# Designing a minibinder against a bacterial universal stress protein

The surface this binder covers is the exposed edge of a β-strand, with a largely hydrophobic helix and loop on one side and several polar residues on the other. It belongs to a bacterial nucleotide-binding universal stress protein of the UspA family.

Target sequence: MTDLYSTSQPRFPVPSRQVTASPGIGSASRTVVLALRPDSSDEVLEQAIAAARRENAAVQAVVFGTDTTTAPSTSPLAECTKLGTALAEAGLEYAVHRAGPDPAEQILGLAEEHDAAMIVMSTKRRSPVVKLLLGSSAQQVIFEAECPVLLVK

Starting binder, 71 residues: GEKEEAEEFELPEIEKAEDPNTLEFELKDPDGNTYRLILYDPDFNPADKSDEEIREFIEEVVSLILRRRRQ

This is the structural model for those sequences.
Amino acid sequence: MTDLYSTSQPRFPVPSRQVTASPGIGSASRTVVLALRPDSSDEVLEQAIAAARRENAAVQAVVFGTDTTTAPSTSPLAECTKLGTALAEAGLEYAVHRAGPDPAEQILGLAEEHDAAMIVMSTKRRSPVVKLLLGSSAQQVIFEAECPVLLVK
Amino acid sequence: GEKEEAEEFELPEIEKAEDPNTLEFELKDPDGNTYRLILYDPDFNPADKSDEEIREFIEEVVSLILRRRRQ
Repeated sequence: MTDLYSTSQPRFPVPSRQVTASPGIGSASRTVVLALRPDSSDEVLEQAIAAARRENAAVQAVVFGTDTTTAPSTSPLAECTKLGTALAEAGLEYAVHRAGPDPAEQILGLAEEHDAAMIVMSTKRRSPVVKLLLGSSAQQVIFEAECPVLLVK
Repeated sequence: GEKEEAEEFELPEIEKAEDPNTLEFELKDPDGNTYRLILYDPDFNPADKSDEEIREFIEEVVSLILRRRRQ
């Protein structure tokens, strides 16, 4: 048993699913990870942009979709491209990834790989009463993250 | 000697964030791991909530985290 990589073994080794990236993404020194769901409000993206600006950070984003084939007209690739365009228009360096089979591990893997300053994700809105509902992926991210998690309602 | 050995989580200090609509808090587990959470809610203003309401919200988040450990 040999310790070949004393601190290089990742906790969340996930394959890259990068769809698009800005030309300067490889030079970014700080990173905010963004997880977007199909039903996320515009507030989630707005808060991610604001956070990246405050942190002077690039954005590593994952766009979630369904495995349901709804036809080529609503492809996850098109959604990734639209997000990349929005991040570029905000003046940010970015990379946008398609969701893999385990969203929480993918989010955590990006955060680990880039030593992220923050993870930004949404919660489900439940009611006007102050009640927080989180899916299992969001709960895992909160539990395992080594950086702050910004939850946008 | 009475003790807190039966309570393994320390409740966080509540700090007002500089940004409106934002609540920030930190949890520590018995192993020393920290969990820093920032909640942004466009309909929530911490200045308009009593300490009890904020505490109830934090306890709800804590129980969600604890439920995850059981799964």

The binder's second strand pairs with the target's Val149, Leu151 and Lys153 through backbone hydrogen bonds, while its second helix lies against the target's Leu132, Leu134, Ile142 and Phe143. Every structure and binding effect here comes from prediction, presumably a reasonable guess but never a measurement. Each design mutates the template, meaning the best binder so far, and is compared with it.

## Tyrosine 35 to tryptophan, isoleucine 65 to leucine

Consider tyrosine 35 to tryptophan with isoleucine 65 to leucine, a pair predicted to worsen binding. In the template, the binder's Tyr35 on the pairing strand rests against the target's Phe143, and Ile65 on the second helix meets the target's Ile142. The mutant cannot be placed reliably, and this design alone cannot separate the mutations. The template stays.

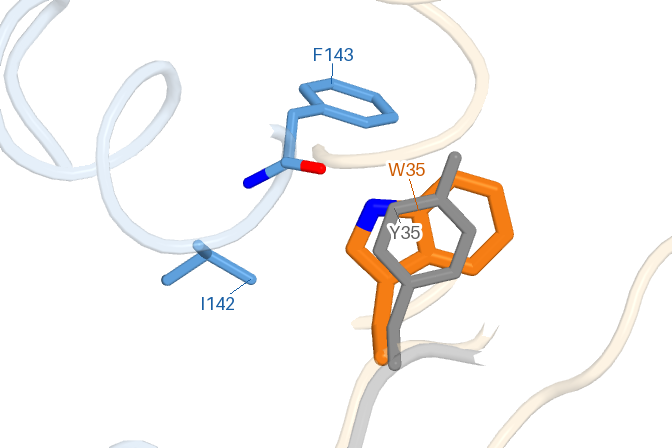
Tyrosine 35 to tryptophan near the target's Ile142 and Phe143, with the old side chain gray, the new one orange and target residues blue. The close-ups each come from a single predicted structure, whose polar contacts are dashed; the text follows the consensus of the predictions, so the two can differ.

## Isoleucine 65 to leucine

Predicted binding after isoleucine 65 to leucine alone is stronger. Leucine keeps the contact with the target's Ile142 and also reaches Phe143. It branches farther from the backbone, which may suit both the helix and this hydrophobic patch. Elsewhere, the binder trades a salt bridge to the target's Arg125 for one to Arg126. This becomes the template, and it points to tryptophan as the earlier liability.

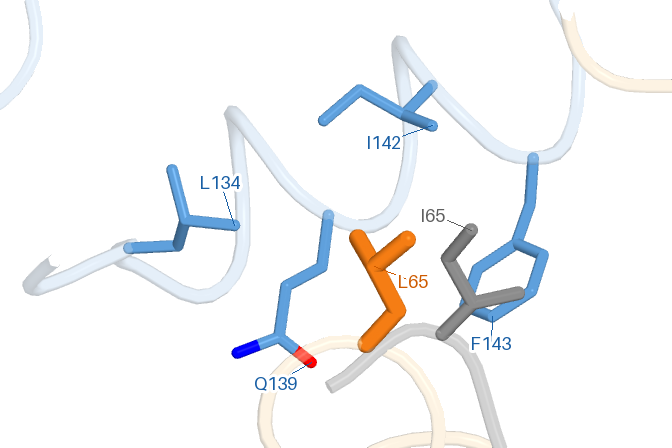
Isoleucine 65 to leucine beside the target's Leu134, Gln139, Ile142 and Phe143.

## Leucine 64 to tyrosine

Relative to the template, leucine 64 to tyrosine leaves the modelled interaction about the same. This helix position keeps the target's Leu134 and exchanges Leu132 for Leu133. The target's loop apparently accepts either side chain, and leucine is retained.

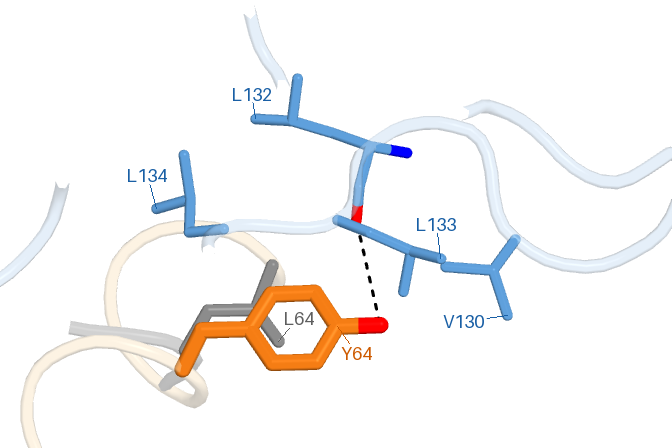
Leucine 64 to tyrosine by the target's Val130, Leu132, Leu133 and Leu134.

## Leucine 37 to serine

Now, when it comes to leucine 37 to serine, predicted binding gets much worse. The binder's Leu37 extends from the pairing strand to the target's Ile142; with serine, no dependable complex emerges. A small polar group probably cannot replace leucine's hydrophobic fit, so the mutation is dropped.

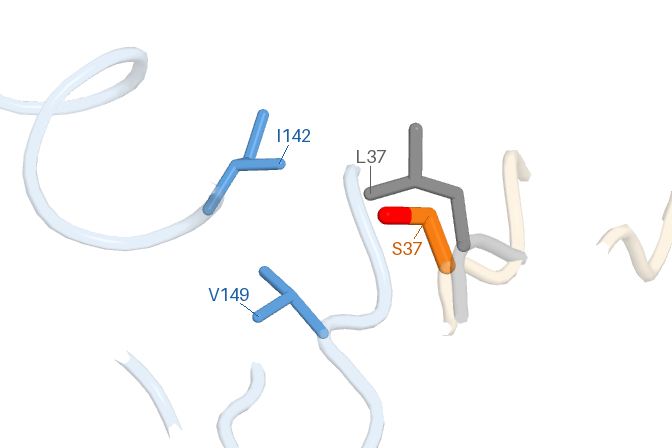
Leucine 37 to serine near the target's Ile142 and Val149.

## Phenylalanine 57 to histidine

Consider phenylalanine 57 to histidine, which is expected to improve binding greatly. The phenylalanine, on the second helix, contacts the target's Leu132, whereas histidine only grazes Lys153. That hardly explains the gain, which may come from the binder settling differently. Its Asp19 gains a salt bridge to the target's Arg54, Ile38 reaches Met118, and Leu39 shifts from Leu151 to Lys153, although the bridge to Arg126 is lost. His57 joins the template.

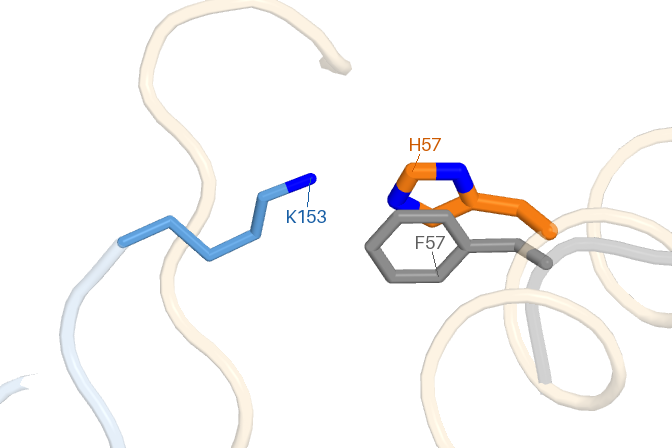
Phenylalanine 57 to histidine near the target's Lys153, with the two binders superimposed.

## Tyrosine 35 to aspartate, leucine 39 to alanine, proline 42 to glycine

Computed binding after tyrosine 35 to aspartate, leucine 39 to alanine and proline 42 to glycine is far weaker. In the template, Tyr35 meets the target's Phe143, Leu39 lies along Lys153, and the loop residue Pro42 brushes Glu43 and Lys153. The mutant's position is uncertain. Lost hydrophobic surface and a looser loop could both contribute, but no single mutation can be blamed. None is kept.

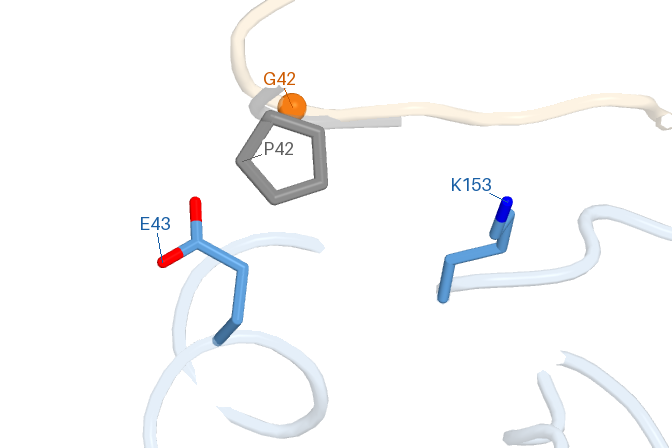
Proline 42 to glycine near the target's Glu43 and Lys153, with the variant overlaid on the template.

## Isoleucine 38 to phenylalanine

Relative to the template, isoleucine 38 to phenylalanine makes the predicted interaction weaker. The ring preserves this strand position's backbone hydrogen bonds and its contacts with the target's Met118 and Leu150, and adds Pro148. The binder's Leu39 also regains the target's Leu151. These contacts do not account for the decline, and the template is unchanged.

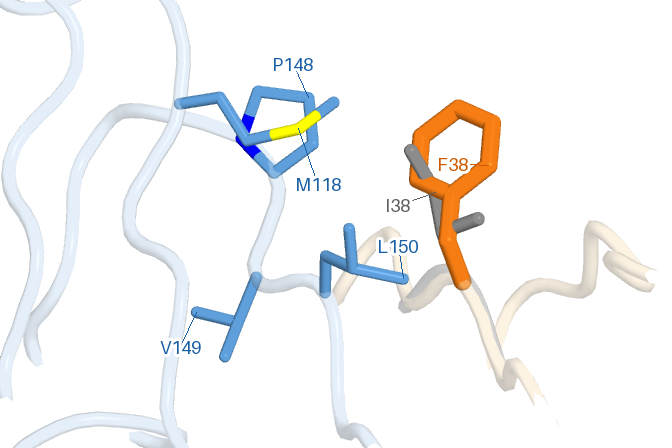
Isoleucine 38 to phenylalanine among the target's Met118, Pro148, Val149 and Leu150.

## Leucine 37 to lysine

When it comes to leucine 37 to lysine, expected binding gets much worse. Where leucine meets the target's Ile142, lysine yields no trustworthy arrangement. Burying a charge in such nonpolar surroundings is probably costly, so length alone does not repair what serine lacks. Leucine stays.

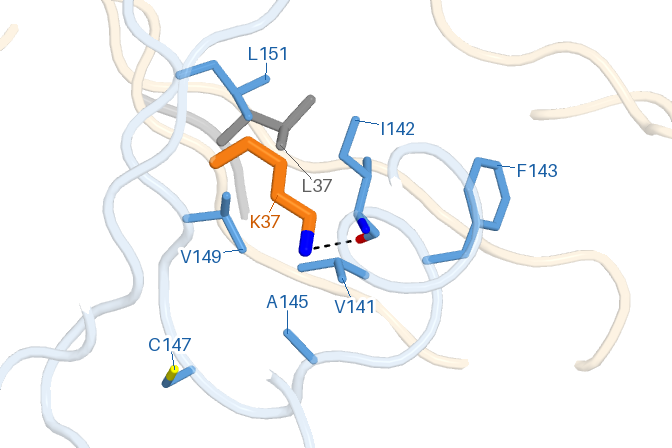
Leucine 37 to lysine near the target's Ile142, Phe143, Val149 and Leu151.

## Tyrosine 40 to lysine

Consider tyrosine 40 to lysine, which is predicted to worsen binding. On the pairing strand, tyrosine hydrogen-bonds to the target's Glu43 and lies against Gln47 and Val152. Lysine keeps those last two and the backbone pairing, and adds Leu150, but loses Glu43 despite its complementary charge. The binder's Leu66 also leaves the target's Phe143. A rigid ring likely positions a hydrogen-bond donor better than a flexible chain does, and Tyr40 remains.

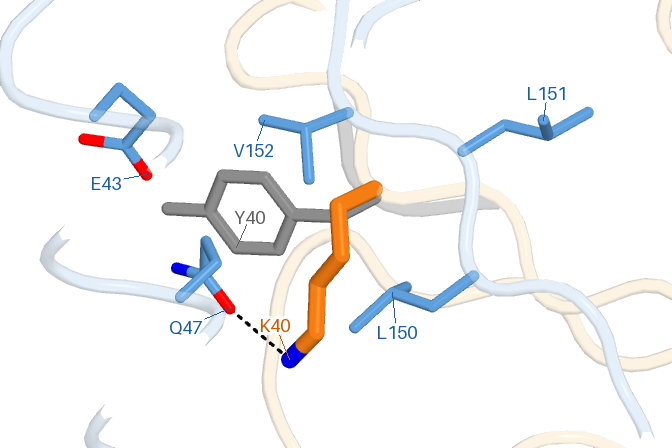
Tyrosine 40 to lysine beside the target's Glu43, Gln47, Leu150 and Val152.

## Arginine 36 to lysine, leucine 37 to serine, glutamate 60 to arginine

Modelled binding after arginine 36 to lysine, leucine 37 to serine and glutamate 60 to arginine is much weaker. The template's Arg36 meets the target's Pro148 and pairs with Val149, Leu37 meets Ile142, and Glu60 forms a salt bridge with Lys131. The mutant finds no convincing placement. Arg60 might repel that lysine, but Ser37 alone already causes a large loss, so the other mutations cannot be judged. All are discarded.

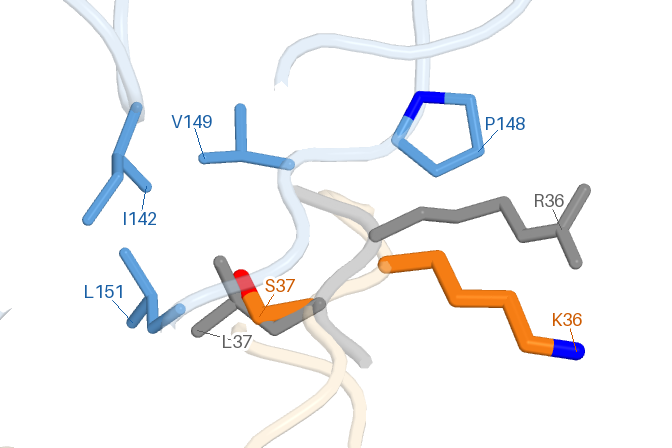
Arginine 36 to lysine and leucine 37 to serine near the target's Ile142, Pro148, Val149 and Leu151.

## Leucine 66 to alanine, arginine 68 to alanine

Relative to the template, leucine 66 to alanine with arginine 68 to alanine makes the computed interaction stronger. Position 66 gives up the target's Phe143, while Ala68 sits against Gln139 and Phe143 where arginine only skimmed Gln139. The binder's Leu64 picks up the target's Leu134, and Leu65 picks up Phe143, contacts that had lapsed along the way. Smaller side chains may let the second helix sit closer, though the credit belongs to the pair. Both enter the template.

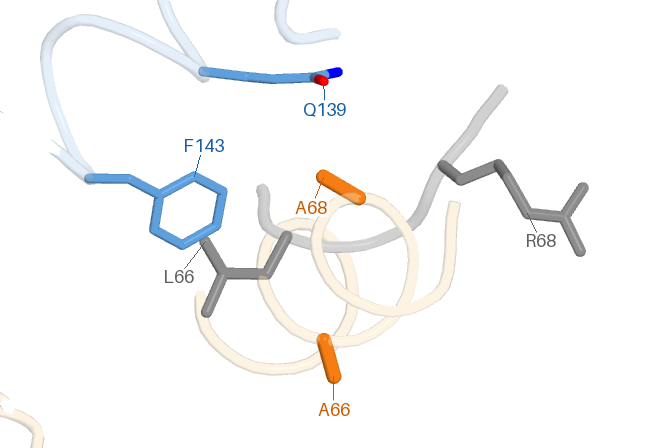
Arginine 68 to alanine and leucine 66 to alanine near the target's Gln139 and Phe143, with the two binders superimposed.

## Leucine 37 to tyrosine

Now, with leucine 37 to tyrosine, predicted binding gets far worse. Tyrosine keeps the target's Ile142 and adds Val149, so the contacts alone do not explain it. Taken with serine and lysine, the result suggests a snug nonpolar site that suits leucine's size and shape. The template stands.

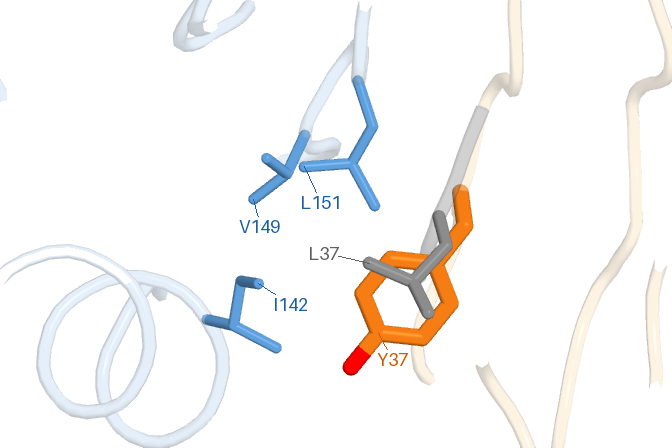
Leucine 37 to tyrosine beside the target's Ile142, Val149 and Leu151.

## Aspartate 19 to glutamate, glutamate 26 to alanine, isoleucine 38 to phenylalanine

Consider aspartate 19 to glutamate, glutamate 26 to alanine and isoleucine 38 to phenylalanine, which together are expected to improve binding. The longer Glu19, in a binder loop, keeps the salt bridge to the target's Arg54 and now also lies against that residue. Position 26, on the first strand, has no lasting target contact either way. Phe38 again adds the target's Pro148. The binder's Tyr35, Leu37 and Leu65 gain the target's Ile142, Leu151 and Leu134, respectively.

Phe38 alone was unfavorable in an earlier template, so it may depend on its new context, or its companions may outweigh it. All three are carried forward.

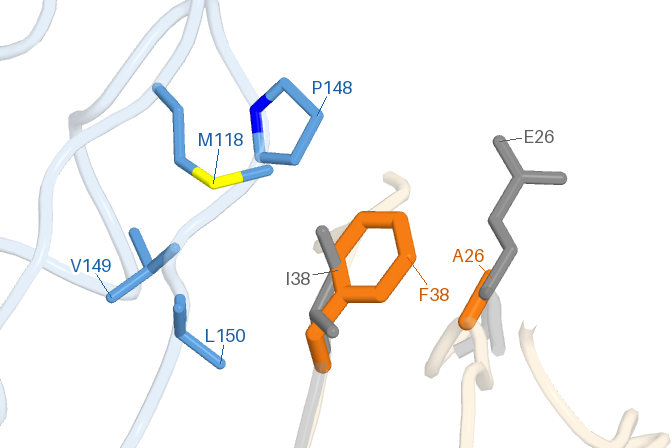
Isoleucine 38 to phenylalanine and glutamate 26 to alanine, with the target's Met118, Pro148, Val149 and Leu150.

## Phenylalanine 9 to tryptophan, threonine 22 to isoleucine, proline 42 to serine

Predicted binding after phenylalanine 9 to tryptophan, threonine 22 to isoleucine and proline 42 to serine is weaker. Either ring at loop position 9 only skims the target's Phe143. On the first strand, Ile22 makes faint new contact with the target's Gln47 and Arg54. Ser42 hydrogen-bonds to the target's Glu43 where proline rested against it, but the binder's Leu37 loses Leu151. Peripheral gains may not repay a loss at the center. The set is dropped, with individual effects unresolved.

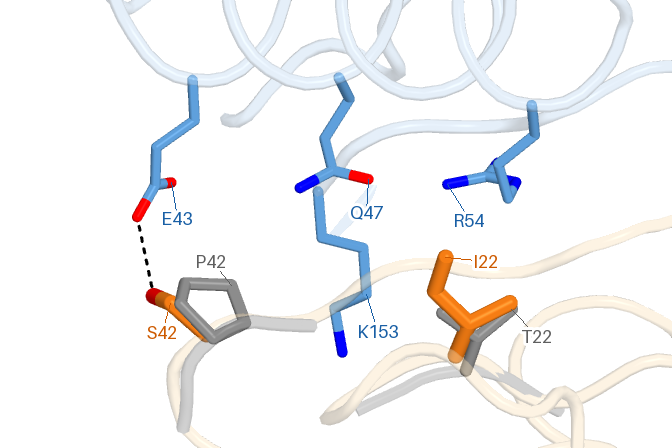
Proline 42 to serine and threonine 22 to isoleucine near the target's Glu43, Gln47, Arg54 and Lys153.

## Leucine 37 to tyrosine, isoleucine 54 to valine, alanine 66 to leucine

Relative to the template, leucine 37 to tyrosine, isoleucine 54 to valine and alanine 66 to leucine make the modelled interaction much weaker. Tyr37 hydrogen-bonds to the backbone of the target's Ile142 and exchanges Leu151 for Val149. On the second helix, position 54 makes no steady target contact and Leu66 just reaches Phe143. The binder's Tyr35 loses the target's Ile142, and Ala68 loses Phe143. Given its earlier result alone, Tyr37 is the likeliest cause. Nothing is kept.

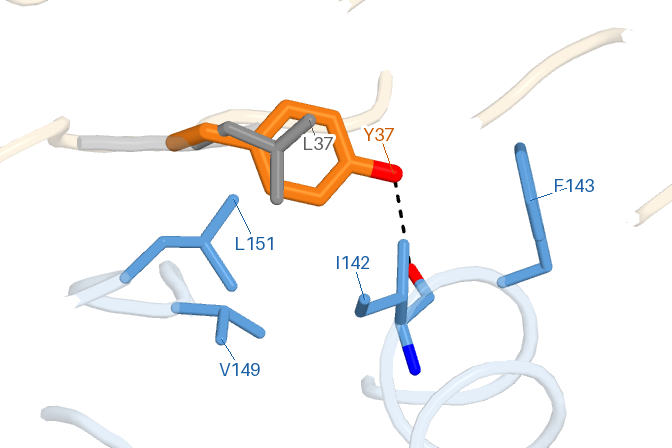
Leucine 37 to tyrosine among the target's Ile142, Phe143, Val149 and Leu151.

## Valine 61 to phenylalanine

When it comes to valine 61 to phenylalanine, expected binding gets much worse. Valine, on the second helix, lightly touches the target's Leu134 and Leu151; phenylalanine engages both and Leu132. However, the binder's Tyr35 loses the target's Ile142, and Leu37 loses Leu151. The ring may wedge its neighbors away, and valine stays.

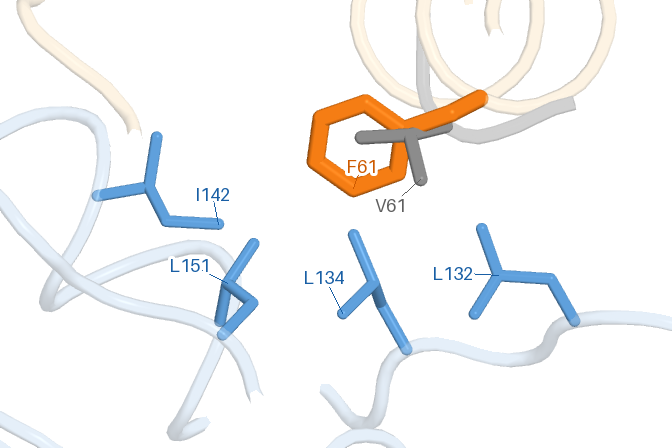
Valine 61 to phenylalanine among the target's Leu132, Leu134, Ile142 and Leu151.

## The best design and what the target wants

The best design carries Glu19, Ala26, Phe38, His57, Leu65, Ala66 and Ala68. Its interface is modelled with confidence, and it is predicted to bind far better than the starting binder.

Final sequence: GEKEEAEEFELPEIEKAEEPNTLEFALKDPDGNTYRLFLYDPDFNPADKSDEEIREHIEEVVSLLARARRQ

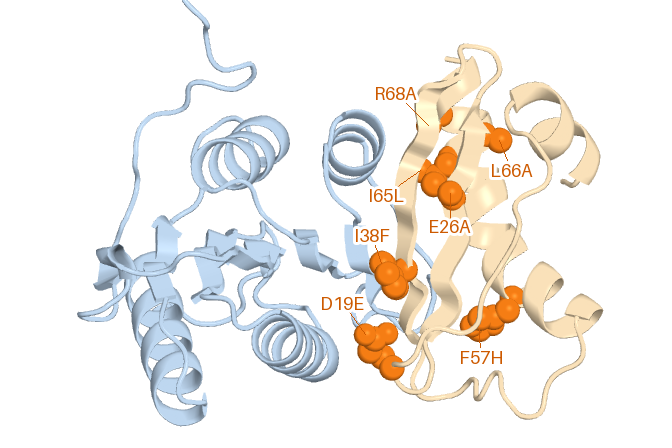
The whole final complex, with the target pale blue, the binder pale orange and side chains that differ from the start as orange spheres.

The predictions favor a binder strand whose residues 36, 38 and 40 pair with the target's Val149, Leu151 and Lys153. On that strand, they favor leucine at 37 against the target's Ile142 and Leu151, tyrosine at 35 against Phe143, and tyrosine at 40 bonding to Glu43. Position 38 holds a hydrophobic side chain over the target's Met118 and Leu150, with phenylalanine favored only in combination.

On the binder's helix, the predictions favor leucine at 65, valine at 61, histidine over phenylalanine at 57, and alanines together at 66 and 68, while 64 tolerates leucine or tyrosine. At the rim, the best design's Glu19 and Asp41 complement the target's Arg54 and Lys153.

The predictions argue against small polar, charged or bulky aromatic replacements at 37, phenylalanine at 61, lysine at 40 and probably tryptophan at 35. Extra contacts are no guarantee of stronger predicted binding, particularly when they disturb the fit around the target's Ile142 and Leu151.